Q: The target is a DUF3052 family protein from an Actinomycetes bacterium.

Target sequence: MGMKKGDLILEVGRADDCDSKVREELLAITGTEFLDSESQEVVDAVIIWWRDGDGDLVDELMDSLTYLSEGGAIWVFTPKVNRDGHVEPSDIQDAAPTAGLSQTSTISVAPDWSATRLVARKAGKR

Starting binder sequence: SRPAEKAVDIAIEAVKNGEAFAFYFRQAMLDVRNEKVRQGDREAVQRHIQLHLLLLKRVSALRKIKSKEEIIKRLREVKEIAKNN

Computed backbone of the complex, before any changes:
């Protein structure tokens, strides 16, 4: 996932279904603690635990961009096809450009979770 | 906030040009935030993020409106909120 020591990570959508090993591995790399939106800090990355039914993904992505530093990434963690709350890949593919983001990769981060990397688009593309 | 008012003006011009006004608004607001980060003014950055989120909720909602004239009218209202914050 490209995180480095000292990186600040905003975590959105944490609940009991989140994968604790993913969270522990990220924090071990950064040596920091996850921030929430109350912190109102500029962060190096945003991680979003997103399930079908959580709301409007475009709105969440636009909100997350307000916290994201230049060159940072948003990672959307979604339940895989075999789980409740599974998110169709097309939903992310459609939401990202609307929020001003480009998808760069999708990986498996846990048995039940995929992660999709999104980055800010350059102005002038439509 | 003068910079936020300018970001709304950029959105109004994008509407007139048939461009994605919400995208251009966001980019203008992010440019302002990034300048404040370079200045090292942490409190200004935090206040700007709060203002950005407040205005973005209103600007994003306008994407469902079909009339350019109505969008511009609503954006002028958003500009007043920006002026008072």
């Amino acid at each position: 996932m490209g995180m480095k020591k000292g990186d600040l990570i905003l975590e959105v959508g944490r609940a009991d279904d989140c994968d604790s090993k993913v969270r522990e591995e990220l924090l071990a790399i950064t040596g920091t603690e996850f921030l929430d939106s109350e912190s109102q800090e500029v962060v190096d990355a945003v991680i979003i635990w997103w399930r079908d039914g959580d709301g409007d993904l475009v709105d969440e992505l636009m909100d997350s961009l307000t916290y994201l530093s230049e060159g940072g990434a948003i990672w959307v963690f979604t339940p895989k096809v075999n789980r409740d709350g599974h998110v169709e890949p097309s939903d992310i593919q459609d939401a990202a450009p609307t929020a001003g983001l480009s998808q760069t990769s999708t990986i498996s981060v846990a048995p039940d979770w995929s992660a999709t990397r999104l980055v800010a688009r350059k102005a002038g593309k439509r | 906030s003068r910079p936020a008012e300018k970001a709304v003006d950029i959105a109004i011009e994008a509407v007139k040009n048939g461009e994605a006004f919400a995208f251009y608004f966001r980019q203008a607001m992010l440019d302002v935030r990034n300048e404040k980060v370079r200045q090292g003014d942490r409190e200004a950055v935090q206040r700007h993020i709060q203002l950005h989120l407040l205005l973005l909720k209103r600007v994003s909602a306008l994407r469902k409106i079909k009339s350019k004239e109505e969008i511009i009218k609503r954006l002028r209202e958003v500009k007043e909120i920006a002026k008072n914050n």

A: Every structure and binding outcome here is a computed prediction, with no measurement behind it.

Q: What does R33K do to the starting binder?

A: This mutant is predicted to bind worse. Arg33, in the binder's second helix, hydrogen-bonds to the backbone of the target's Thr66 and Leu68. Lysine keeps those bonds and also reaches Leu65, so the contacts alone don't explain the drop, although binder Phe23 does lose target Ala123.

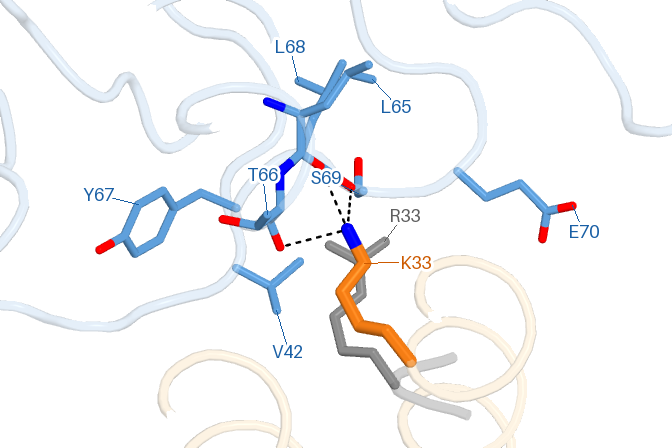
R33K near target Leu65, Thr66 and Leu68, with the old side chain gray, the new one orange and target residues blue. In every panel, a dashed line is a polar contact in that particular model; only those that persist from model to model count as bonds in the text.

Q: And F23L/R33Q?

A: Predicted binding is worse. In the second helix, Leu23 keeps the phenylalanine's contact with target Gly100 but trades Ala123 for Thr98 and Ala99. The shorter Gln33 bonds to the target backbone at Thr66 but misses Leu68. Either mutation could be responsible.

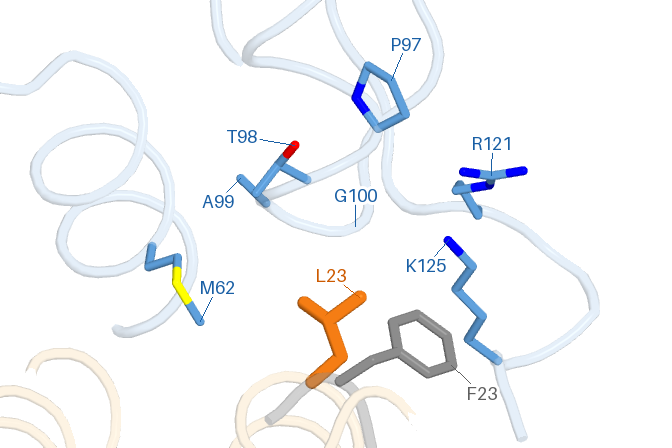
F23L beside target Thr98, Ala99 and Gly100.

Q: What happens with V37P?

A: It is predicted to bind far worse. Binder Val37 only grazes target Val42, and the mutant has no reliable modelled placement on the target. Proline lacks a backbone NH, so it may distort the second helix.

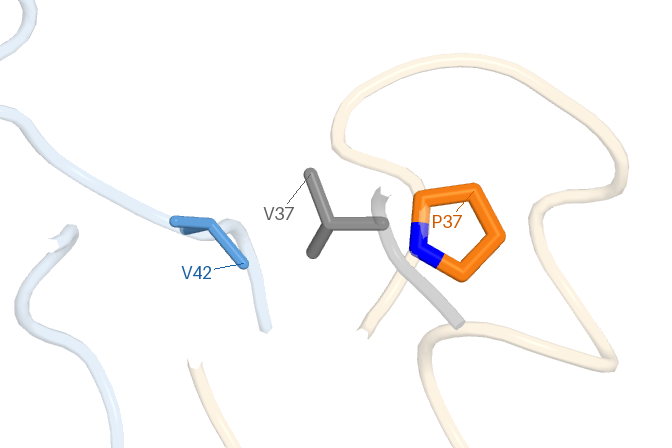
V37P near target Val42.

Q: How does L30F/I49V fare?

A: Far worse in predicted binding, with no dependable arrangement of the complex. Binder Leu30 lightly brushes target Leu65 and Thr66, while Ile49, in the third helix, rests against target Tyr67. The bulkier phenylalanine might crowd the interface, or the smaller valine might leave a gap.

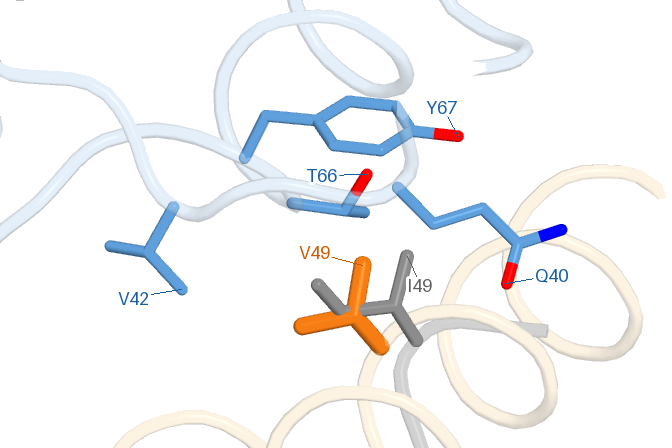
I49V near target Thr66 and Tyr67.

Q: What about A22L/Q46R?

A: This mutant is predicted to bind far better and becomes the best design so far. Ala22, in the binder's second helix, has no lasting target contact, whereas leucine reaches the hydrophobic Met62. In the third helix, Arg46 still lies against target Gln40 and turns the glutamine's hydrogen bond with Glu41 into a salt bridge. Binder Ser60 also meets Met62. Both mutations make chemical sense, but their contributions can't be separated.

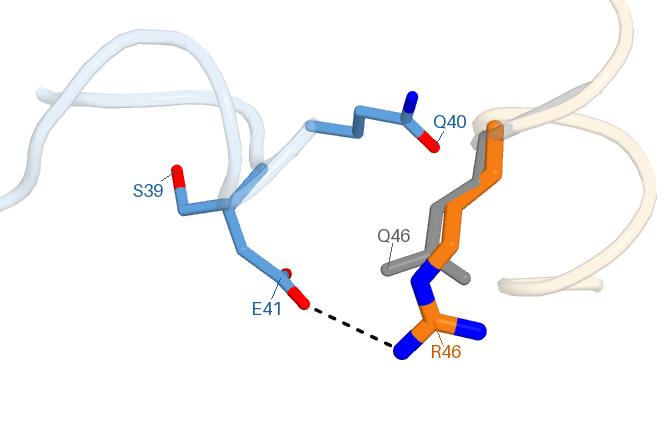
Q46R beside target Gln40 and Glu41.

Q: With those two carried forward, what does Q50S/L56F do?

A: Predicted binding is far worse. In the binder's third helix, Ser50 keeps the glutamine's hydrogen bond to target Gln40 but no longer packs against it. Phe56 touches target Asp59 as well as the leucine's partner, Met62, while binder Ser60 loses Met62. Lost packing or crowding by the ring could be the cause.

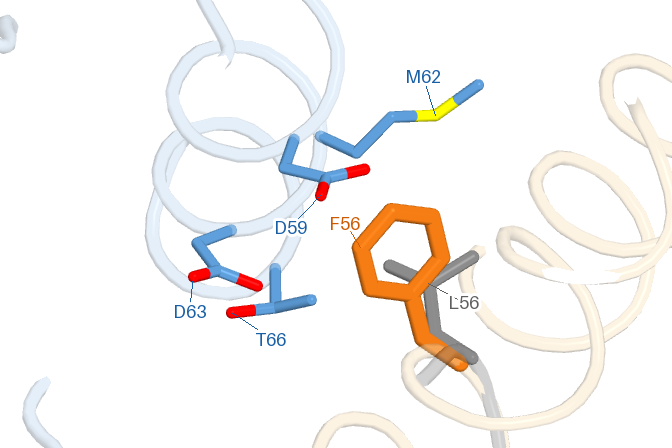
L56F beside target Asp59 and Met62.

Q: Does Y24K make a difference?

A: It is predicted to bind about as well as the best design so far, and isn't kept. Tyr24, in the binder's second helix, leans on the target's last residue, Arg126. Lysine gives up that contact, which suggests it contributes little.

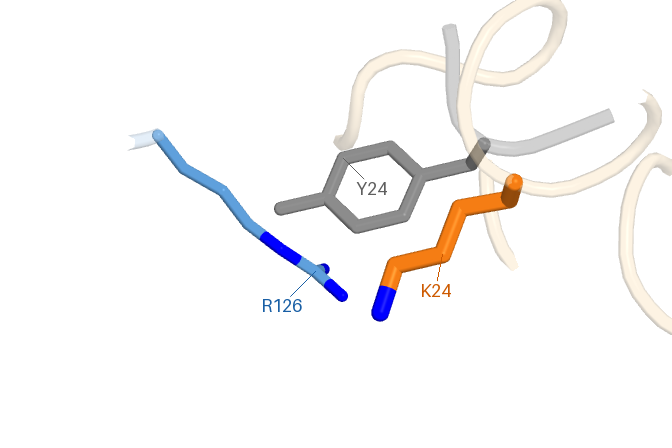
Y24K near target Arg126.

Q: And L22T/R63Q?

A: The prediction is far worse binding. The small, polar Thr22 loses the leucine's contact with target Met62. Binder Arg63, in the third helix, only skims target Val58 and Thr98, and glutamine skims just Thr98. Uncovering Met62 is a plausible cause, but the lost positive charge may matter too.

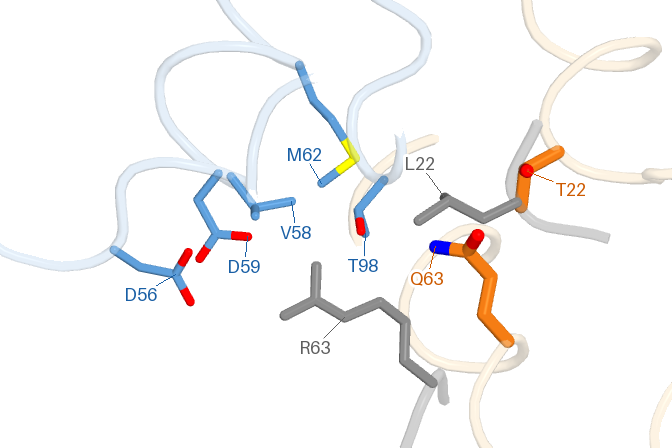
R63Q and L22T near target Val58, Met62 and Thr98.

Q: What comes of I10V/R33Q?

A: This mutant is predicted to bind far worse. Neither isoleucine nor valine at position 10, in the binder's first helix, holds a target contact. Gln33 retains the backbone bond to target Thr66 but loses the arginine's bond to Leu68 and its packing against Val42. Binder Arg46 also loses target Gln40. Position 33 is the likelier cause, though an effect of Val10 on the fold can't be excluded.

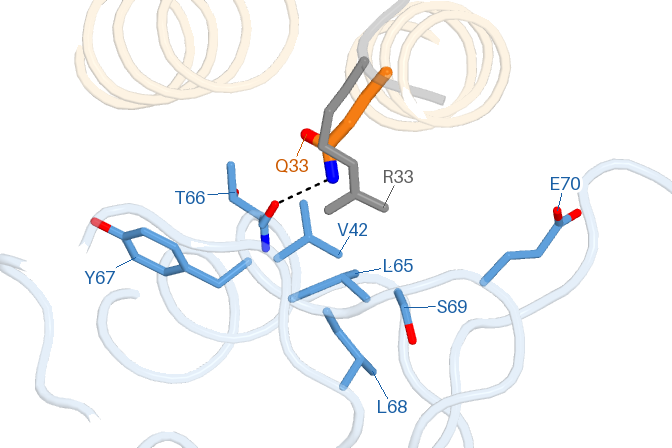
R33Q near target Val42, Thr66 and Leu68.

Q: How about R58H?

A: It is predicted to bind better and is now the best design so far. Position 58, in the binder's third helix, has no persistent target contact with either side chain. Binder Arg63 does gain packing against target Val58, so the benefit may be indirect, but the contacts don't show how it arises.

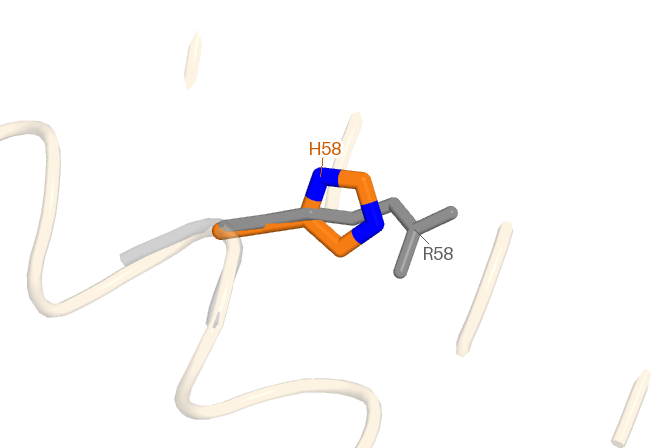
R58H, with no target residue close enough to be drawn.

Q: With His58 in place, what does R33Y do?

A: Far worse binding is predicted. Like arginine, tyrosine lies against target Val42 and bonds to the Leu68 backbone, but it exchanges the bond to Thr66 for one to Tyr67. Binder Asn34 also loses its hydrogen bond to target Glu70. A rigid, neutral ring probably suits this stretch of backbone less well than a flexible, charged side chain.

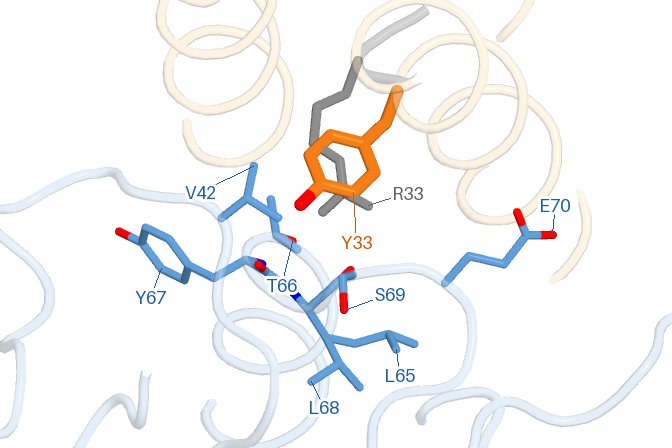
R33Y among target Val42, Thr66, Tyr67 and Leu68.

Q: And R63K?

A: The mutant is predicted to bind worse. In the best design so far, binder Arg63 forms salt bridges with target Asp56 and Asp59 and rests on Val58. Lysine loses the bridges and only grazes Val58. Charge alone seems insufficient, perhaps because arginine's longer reach and forked tip are needed to engage both aspartates.

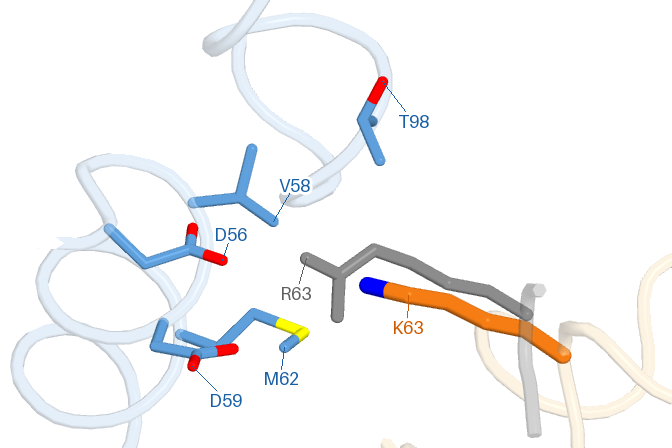
R63K near target Asp56, Val58 and Asp59.

Q: What about R63W?

A: Here the predicted binding is worse. Tryptophan settles against target Thr98, giving up the salt bridges and the Val58 contact. The new packing apparently doesn't make up for leaving that acidic patch.

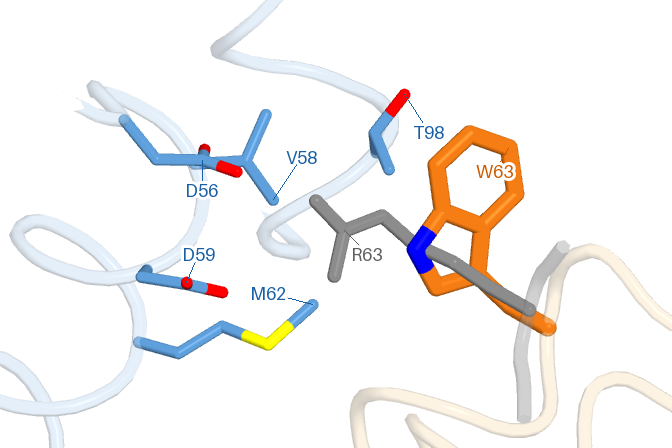
R63W near target Asp56, Asp59 and Thr98.

Q: How does R33F do?

A: It is predicted to bind far worse. Phenylalanine lies against target Val42, Tyr67 and Leu68, but its ring can't replace the arginine's hydrogen bonds. The binder also loses contacts from Asn34 to target Glu70, Arg46 to Gln40 and Arg63 to Val58. Since lysine and tyrosine keep backbone bonds and still fall short, arginine's particular shape and charge probably matter together.

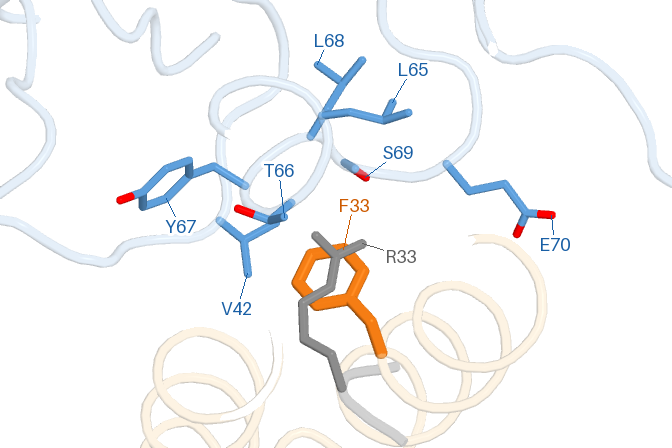
R33F beside target Val42, Tyr67 and Leu68.

Q: What happens with R26M?

A: Predicted binding is better, making this the best design so far. Arg26, in the binder's second helix, packs against target Leu65, while methionine covers both Leu65 and Met62. An uncharged, flexible side chain probably suits that hydrophobic patch better. Elsewhere, binder Phe23 gains contact with target Gly100, Arg33 bonds to the Leu65 backbone, and Ser60 bonds to Asp59.

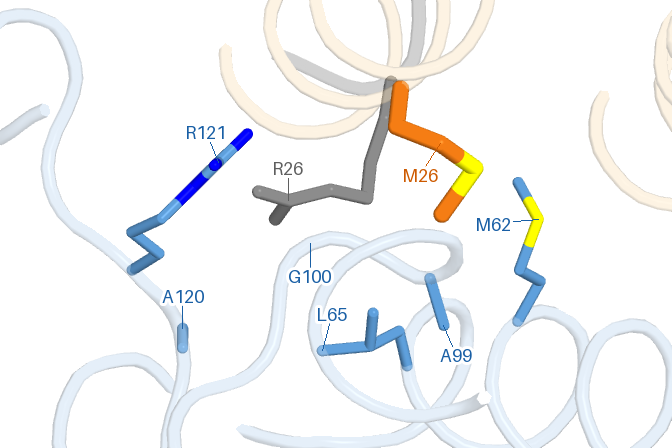
R26M beside target Met62 and Leu65.

Q: With Met26 carried forward, what does L53Q do?

A: Predicted binding is essentially unchanged, so the leucine stays. Leu53, in the binder's third helix, sits against target Asp63, Thr66 and Tyr67. Glutamine loses Asp63 but packs against and hydrogen-bonds to the other two. The new bonds may roughly offset the loss of a hydrophobic side chain.

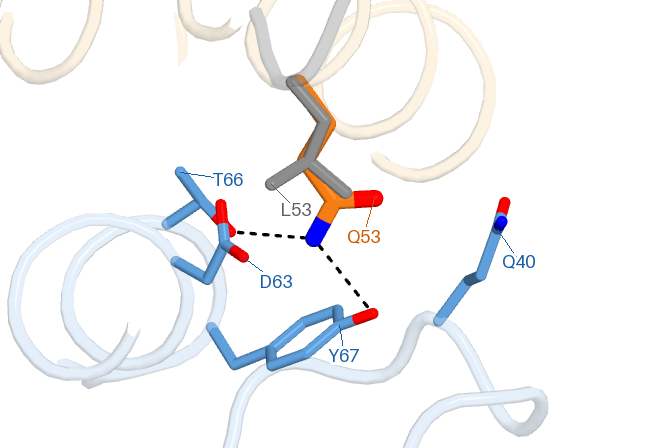
L53Q near target Asp63, Thr66 and Tyr67.

Q: Which design is best overall?

A: The one carrying A22L/R26M/Q46R/R58H. It is predicted to bind far better than the starting design, with a confidently modelled interface.

Final binder sequence: SRPAEKAVDIAIEAVKNGEAFLFYFMQAMLDVRNEKVRQGDREAVRRHIQLHLLLLKHVSALRKIKSKEEIIKRLREVKEIAKNN

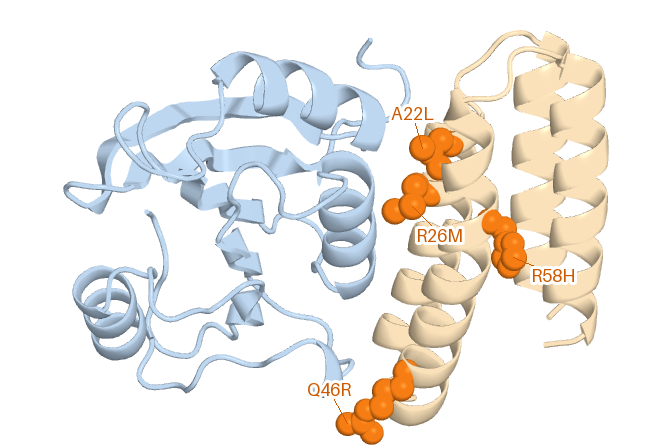
The whole final complex, with the target pale blue, the binder pale orange and the side chains that differ from the start as orange spheres.

Q: What does this target want from a binder?

A: The predictions favor hydrophobic side chains over the target's helical Met62 and Leu65, with arginines on the polar sites around them. Binder Leu22, Met26 and Leu56 cover Met62, and Met26 also reaches Leu65. Ile49, His52 and Leu53 lie along target Thr66 and Tyr67, with glutamine tolerated at binder position 53. Binder Phe23 rests on target Gly100, Arg121 and Ala123.

Among the polar contacts, the predictions favor binder Arg33 for the target backbone at Leu65, Thr66 and Leu68, and Arg63 for Asp56 and Asp59. Binder Arg42 and Arg46 pair with target Glu41, and Gln50 bonds to Gln40. Histidine is preferred to arginine at binder position 58, for reasons that remain unclear.

The predictions argue against replacing Arg33 or Arg63, even with lysine, and especially against aromatic rings at 33 or proline at 37. Smaller side chains at 22, 49 or 50 and phenylalanine at 30 or 56 also call for caution, though each appears only alongside another mutation.